# Swaps in a nanobody against a cyanobacterial PH domain-containing protein

Target, a PH domain-containing protein from Cyanobacteriota: MFKVVYQNSEQEFERWTEALDYAKALIPNCKSLFADIRIYHEKELIWIYSRSHKYPQYIGAGTYDRLARLFILETMEEEEEKRR

Starting nanobody, numbered sequentially along the chain: QWQLVESGGGLVQAGGSLRLSCTASGFTFGFVPMGWYRQTAGNEREWVAFITGGGNTEYADSVKGRFTISRDNAKNTVYLQMNSLKPEDTAVYYCAALDLFGVLSGDRYRYWGQGTPVTVSS

Every structure and binding effect here is computed, not measured.

## T52->N and Y109->E

Do T52->N and Y109->E make the binder stick better to the target?

Prediction: No, they make binding worse. In the binder's CDR2 loop, T52 hydrogen-bonds to target D65 and rests against R69. In CDR3, Y109 lies against target L20, K24 and F71 and hydrogen-bonds to D21. Glutamate might be repelled by D21, but the mutant has no reliable pose and neither swap is tested alone. The parent sequence, meaning the best design so far, stays.

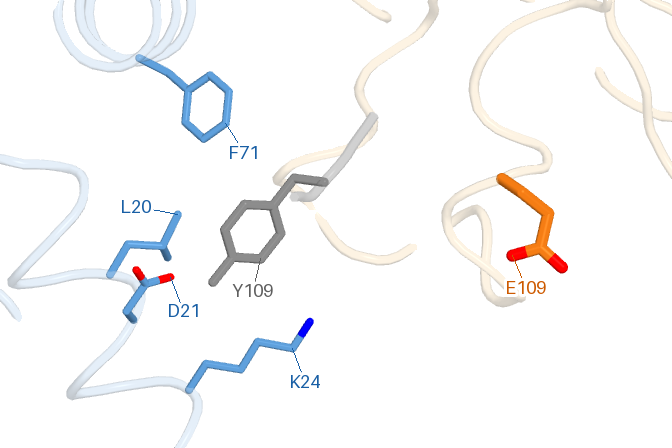
Y109->E overlaid on the parent pose near target L20, D21, K24 and F71, with the old side chain gray, the new one orange and target residues blue. Each close-up shows one of several predicted models, with close polar atoms joined by dashes; the text counts only contacts that most of the models share.

## G102->P

How would you characterise the impact of G102->P on the bound state?

Prediction: The bound state is destabilised. The backbone of G102 in CDR3 hydrogen-bonds to target K24, and the mutant cannot be placed with confidence. Proline restricts the backbone, which may not suit this version of the loop.

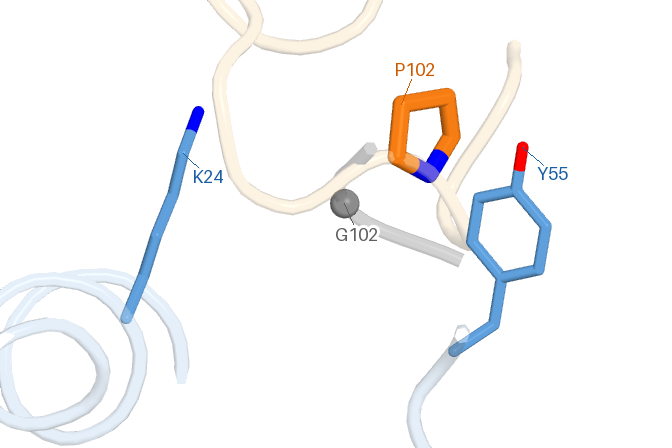
G102->P with target K24 and Y55.

## D107->S

What does D107->S do to binding?

Prediction: It impairs binding. D107 in CDR3 has no stable target contact in this parent, yet serine leaves the pose uncertain. The contacts do not explain the loss.

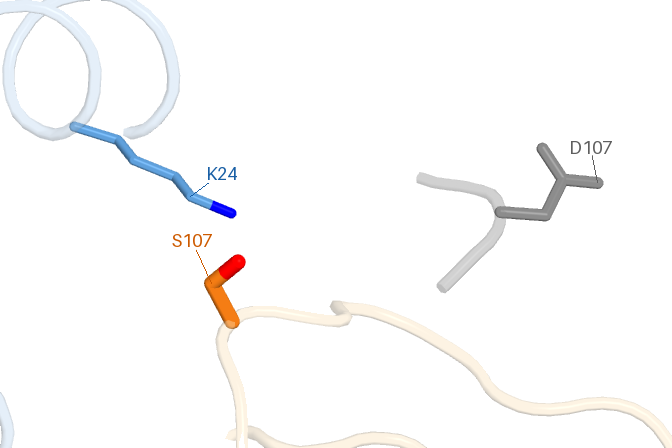
D107->S overlaid on the parent pose near target K24.

## L98->Y and Y109->S

Is the mutant with L98->Y and Y109->S predicted to bind more strongly?

Prediction: Yes, it appears to bind more strongly, and it becomes the parent sequence. In CDR3, L98 touches target A68 and F71, whereas tyrosine lies against F71 and I72. S109 gives up the contacts of Y109.

The binder shifts: its F31 gains a backbone hydrogen bond to target Y64, and its framework E44 forms a salt bridge with target R83. Binder P33 moves from target Y64 and A68 to I72, which binder W47 leaves. An aromatic ring may suit this hydrophobic helix face, but the two swaps cannot be credited separately.

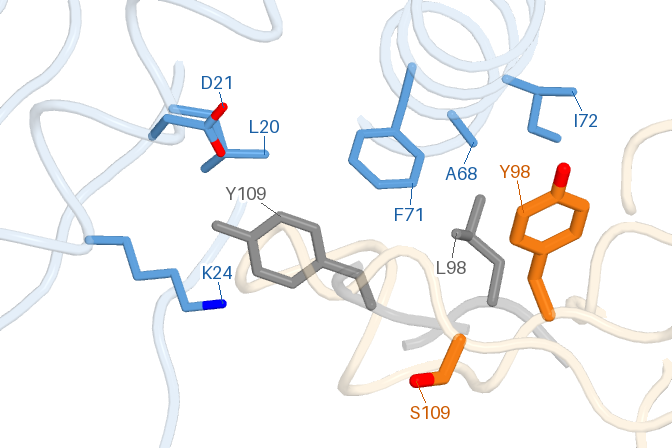
L98->Y and Y109->S with target L20, D21, K24, A68, F71 and I72.

## P33->M and F101->Y

Is this binder improved by P33->M and F101->Y?

Prediction: It appears not; binding worsens. P33 in CDR1 sits against target I72, and F101 in CDR3 against target Y55. Both replacements are larger and might fit poorly, though no dependable pose shows whether either does.

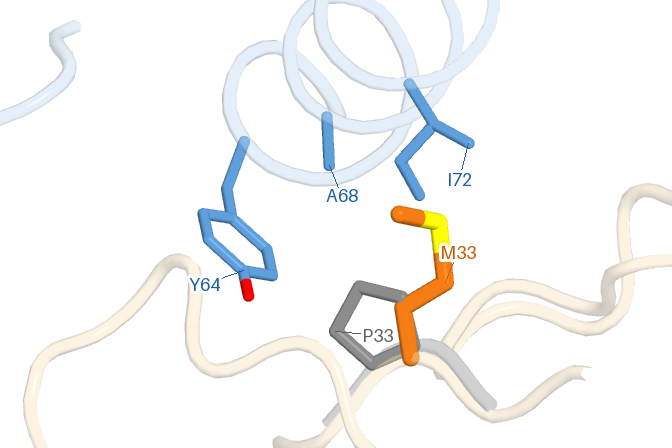
P33->M overlaid on the parent pose near target Y64, A68 and I72.

## E58->Y

Does E58->Y help the binder stick to the target?

Prediction: No, it makes binding far worse. E58 in CDR2 forms a salt bridge with target R69 and touches L73. The mutant has no convincing pose, plausibly because a bulky neutral ring cannot replace that charge pair.

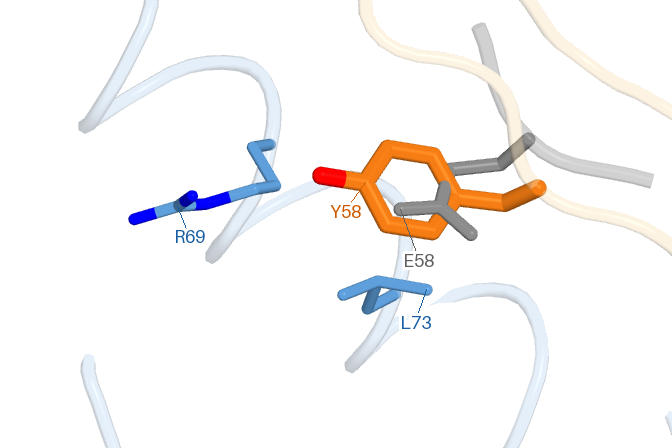
E58->Y with target R69 and L73.

## P33->E

How does P33->E affect the bound state?

Prediction: The bound state is greatly destabilised. Binder P33 offers a small nonpolar surface to target I72. Glutamate would bring a charge to that hydrophobic spot and could loosen CDR1, which may explain why no reliable pose emerges.

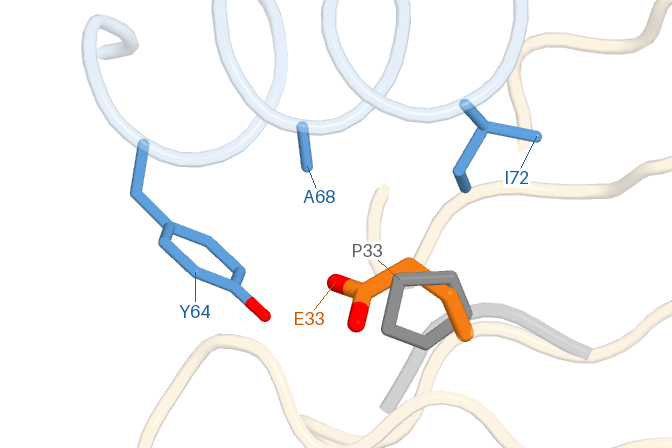
P33->E overlaid on the parent pose near target Y64, A68 and I72.

## R110->Q

What effect does R110->Q have on binding?

Prediction: It impairs binding. R110 in CDR3 forms a salt bridge with target E79, while neutral glutamine finds no lasting partner. Backbone hydrogen bonds to target Y64, Y58 and W47 also disappear, suggesting that the charge pair helps position the binder.

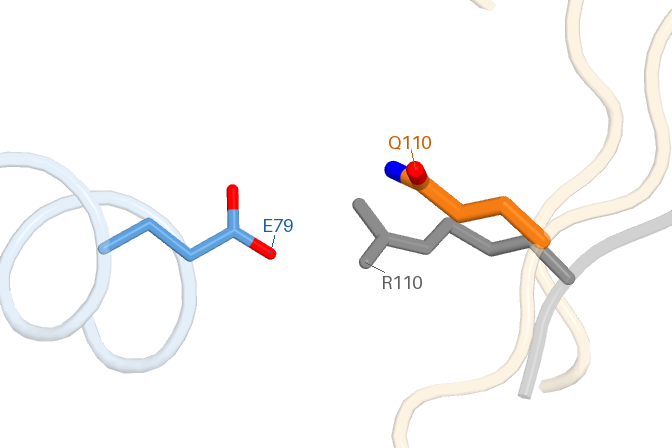
R110->Q with target E79.

## V103->W and R108->Y

Is the mutant with V103->W and R108->Y expected to bind more strongly?

Prediction: No, it appears to bind far more weakly. In CDR3, V103 nestles against target Y64, A68 and F71, with a backbone hydrogen bond to target Y58. Binder R108 forms salt bridges with target D21 and E78 and lies along F71 and T75. Crowding and lost charge could both contribute, but the mutant's pose is unresolved.

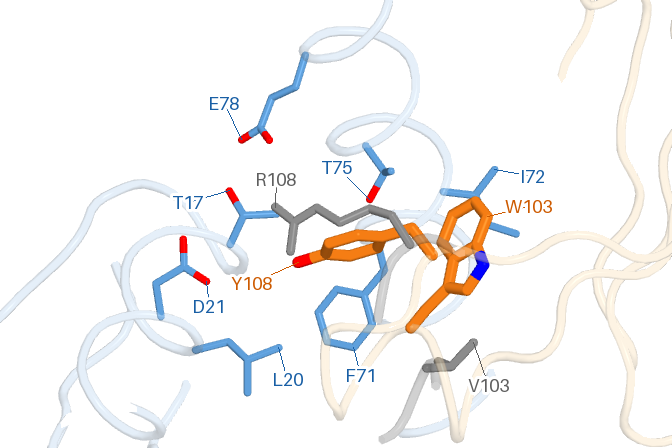
V103->W and R108->Y with target residues including D21, F71, T75 and E78.

## E58->K

Does E58->K improve this binder?

Prediction: It appears not; binding worsens. Lysine keeps the contact with target L73 but puts a positive charge beside R69. Trading a salt bridge for repulsion is the likely cost.

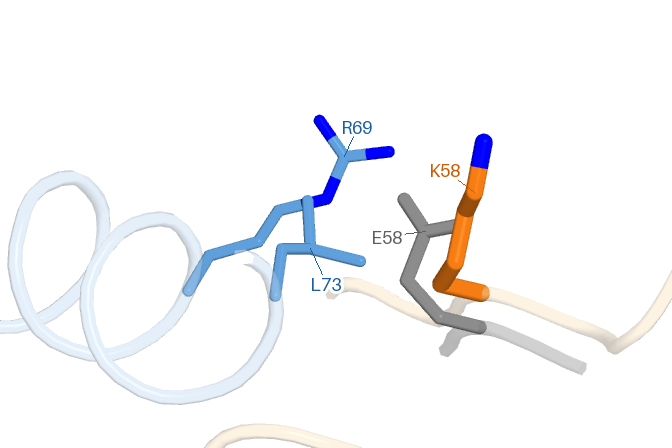
E58->K with target R69 and L73.

## N56->P and R110->S

Do N56->P and R110->S give the binder a better hold on the target?

Prediction: No, they make binding worse. N56 in CDR2 hydrogen-bonds to target D65, and binder R110 pairs with target E79. The swaps remove both interacting groups and leave no trustworthy pose, so either could be responsible.

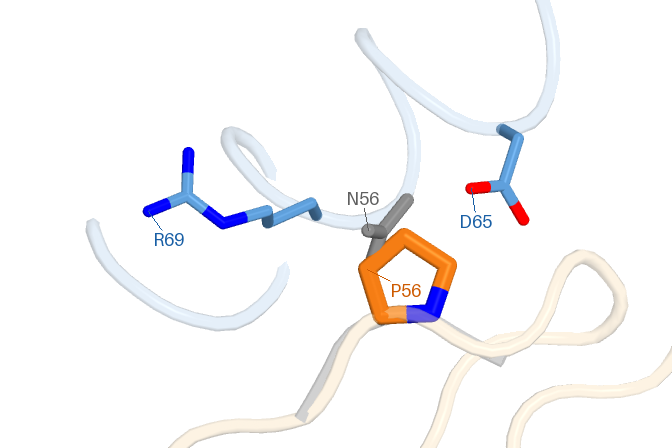
N56->P overlaid on the parent pose near target D65 and R69.

## G106->P

What is the impact of G106->P on the bound state?

Prediction: Its stability is about the same, and the parent sequence stays. G106 in CDR3 only grazes target L20, D21, K24 and F71, and proline grazes D21 and K24. As the pose shifts, binder L100 takes over from V103 at target Y58 and A68, so gains may offset losses.

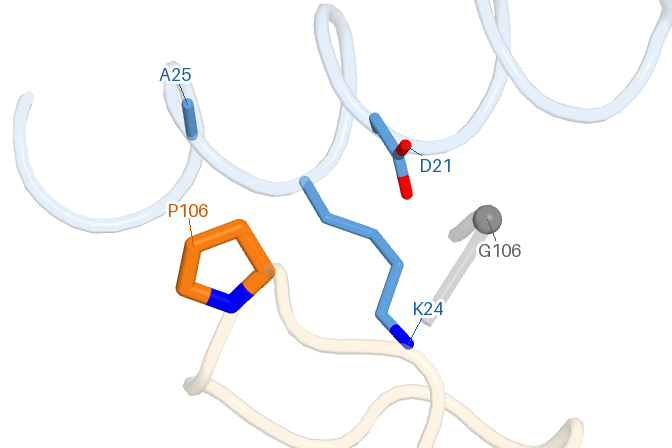
G106->P in the new pose near target D21, K24 and A25.

## G106->D

What does G106->D do to binding?

Prediction: It enhances binding, and the swap joins the parent sequence. Aspartate makes no lasting contact in place of glycine's faint ones, so the benefit may be indirect. Binder L100 settles against target A68 and F71, and binder G102 gains a backbone hydrogen bond to target K24. Meanwhile, binder V103 releases target Y58 and A68, and binder L104 releases target W47.

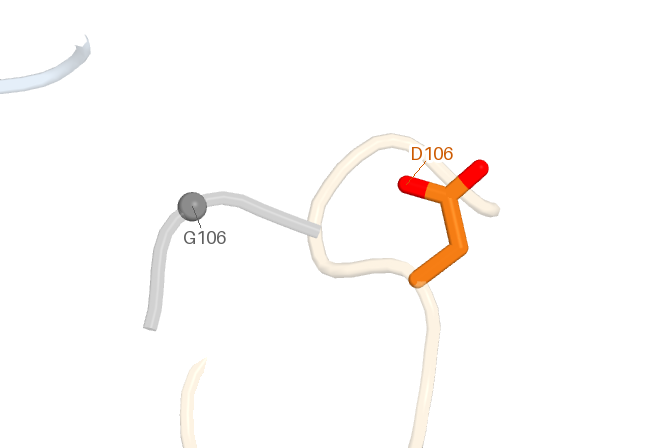
G106->D, with no target residue close enough to draw.

## D107->Y and R110->Y

Is the mutant with D107->Y and R110->Y predicted to bind more tightly?

Prediction: No, it appears to bind far more weakly. Binder D107 now forms a salt bridge with target K24 and touches F71, while binder R110 pairs with target E79. Y107 holds no steady contact and Y110 only brushes E79. Losing both charge pairs probably accounts for the drop.

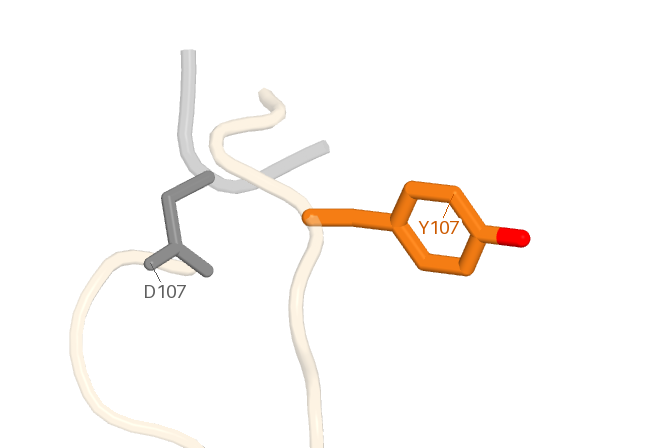
D107->Y, with no target residue near enough to show.

## D99->G

Is this binder improved by D99->G?

Prediction: It appears so, and the swap is carried forward. Neither residue at this CDR3 position steadily touches the target, but binder F101 gains contact with target A68. Glycine's flexibility, or the removal of a charge, may help the loop settle.

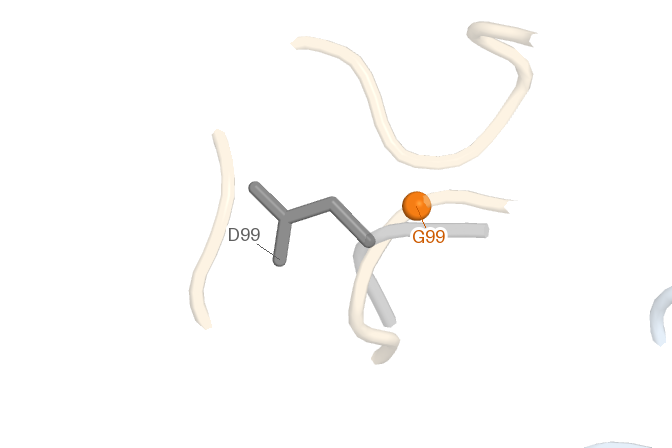
D99->G, with no target residue within drawing range.

## S105->D

Does S105->D make the binder stick better?

Prediction: No, binding stays roughly where it was, and the swap is not kept. Serine and aspartate at this CDR3 position both merely skim target K24. An opposite charge nearby seems to add little here without a salt bridge.

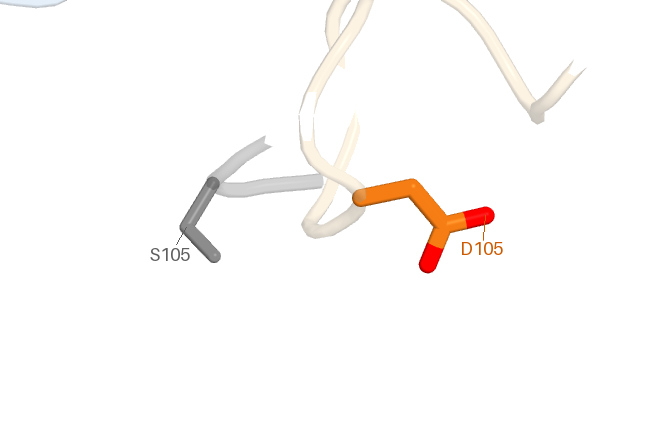
S105->D, with no target residue close enough to draw.

## F101->L and G102->P

How would you characterise the impact of F101->L and G102->P on the bound state?

Prediction: The bound state is stabilised, and this mutant becomes the parent sequence. Binder F101 presses against target Y64, A68 and F71, whereas leucine only brushes Y64. Binder position 102 trades a light touch on target K24 for light touches on Y55, P56 and Y58. Binder L100 gains a backbone hydrogen bond to target Y64.

Proline may stiffen a useful loop shape here. Alone in the starting design it is unfavorable, so either its effect depends on the surrounding sequence or leucine outweighs it.

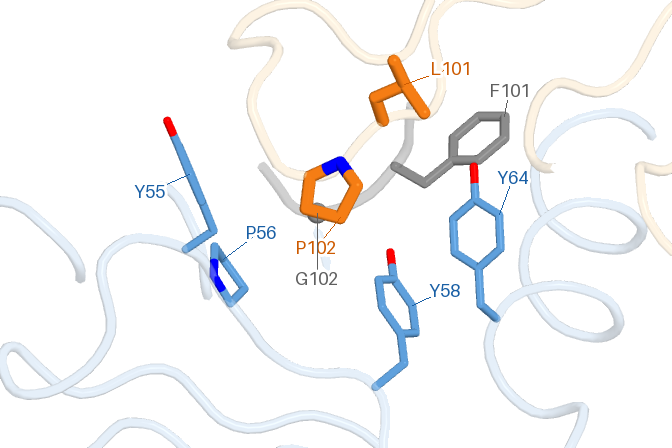
F101->L and G102->P in the new pose with target Y55, P56, Y58 and Y64.

## T52->Y

What does T52->Y do to binding?

Prediction: It severely impairs binding, and the parent sequence stays. Binder T52 fits against target D65 and R69 and hydrogen-bonds to D65. The mutant cannot be placed reliably; tyrosine is probably too large to put its hydroxyl in the same spot.

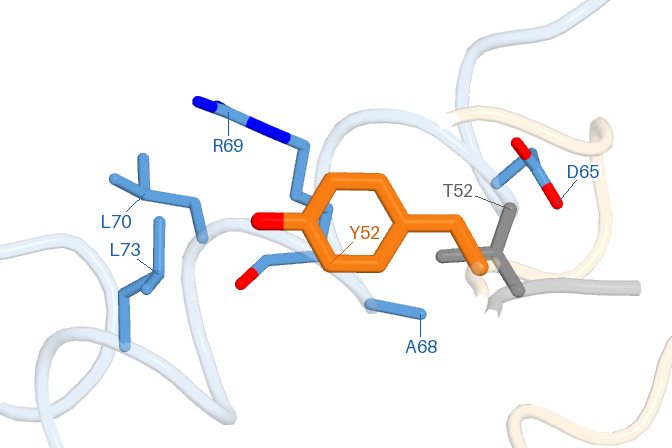
T52->Y overlaid on the parent pose near target D65, A68, R69, L70 and L73.

## What this target wants from a binder

The best design carries L98->Y, D99->G, F101->L, G102->P, G106->D and Y109->S, and is predicted to bind far better than the start, with a confidently modelled interface.

Final sequence: QWQLVESGGGLVQAGGSLRLSCTASGFTFGFVPMGWYRQTAGNEREWVAFITGGGNTEYADSVKGRFTISRDNAKNTVYLQMNSLKPEDTAVYYCAAYGLLPVLSDDRSRYWGQGTPVTVSS

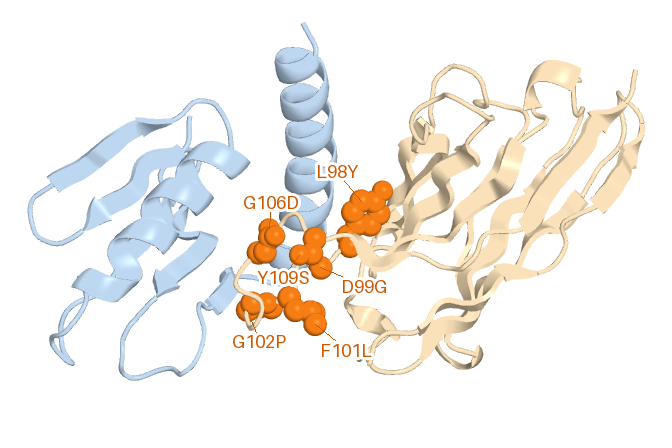
The final complex, with the target pale blue, the binder pale orange and side chains that differ from the start as orange spheres.

The predictions favor nonpolar and aromatic side chains over the target's helical A68, F71, I72, L73 and M76, supplied by binder P33, W47, F50, Y98 and L100. Around that patch they favor complementary charges: binder E58 with target R69, D107 with target K24, R108 with target D21 and E78, R110 with target E79, and E44 with target R83. Target D65 is met by hydrogen bonds from the binder's compact, polar T52 and N56 and the backbone of G53 and G54.

The predictions disfavor neutralising or reversing the tested charge pairs, adding bulk at binder position 52, and placing a charge at 33. Every predicted gain comes from CDR3, often with contacts rearranging beyond the swapped residue, so a swap in that loop is best judged in the sequence that will carry it.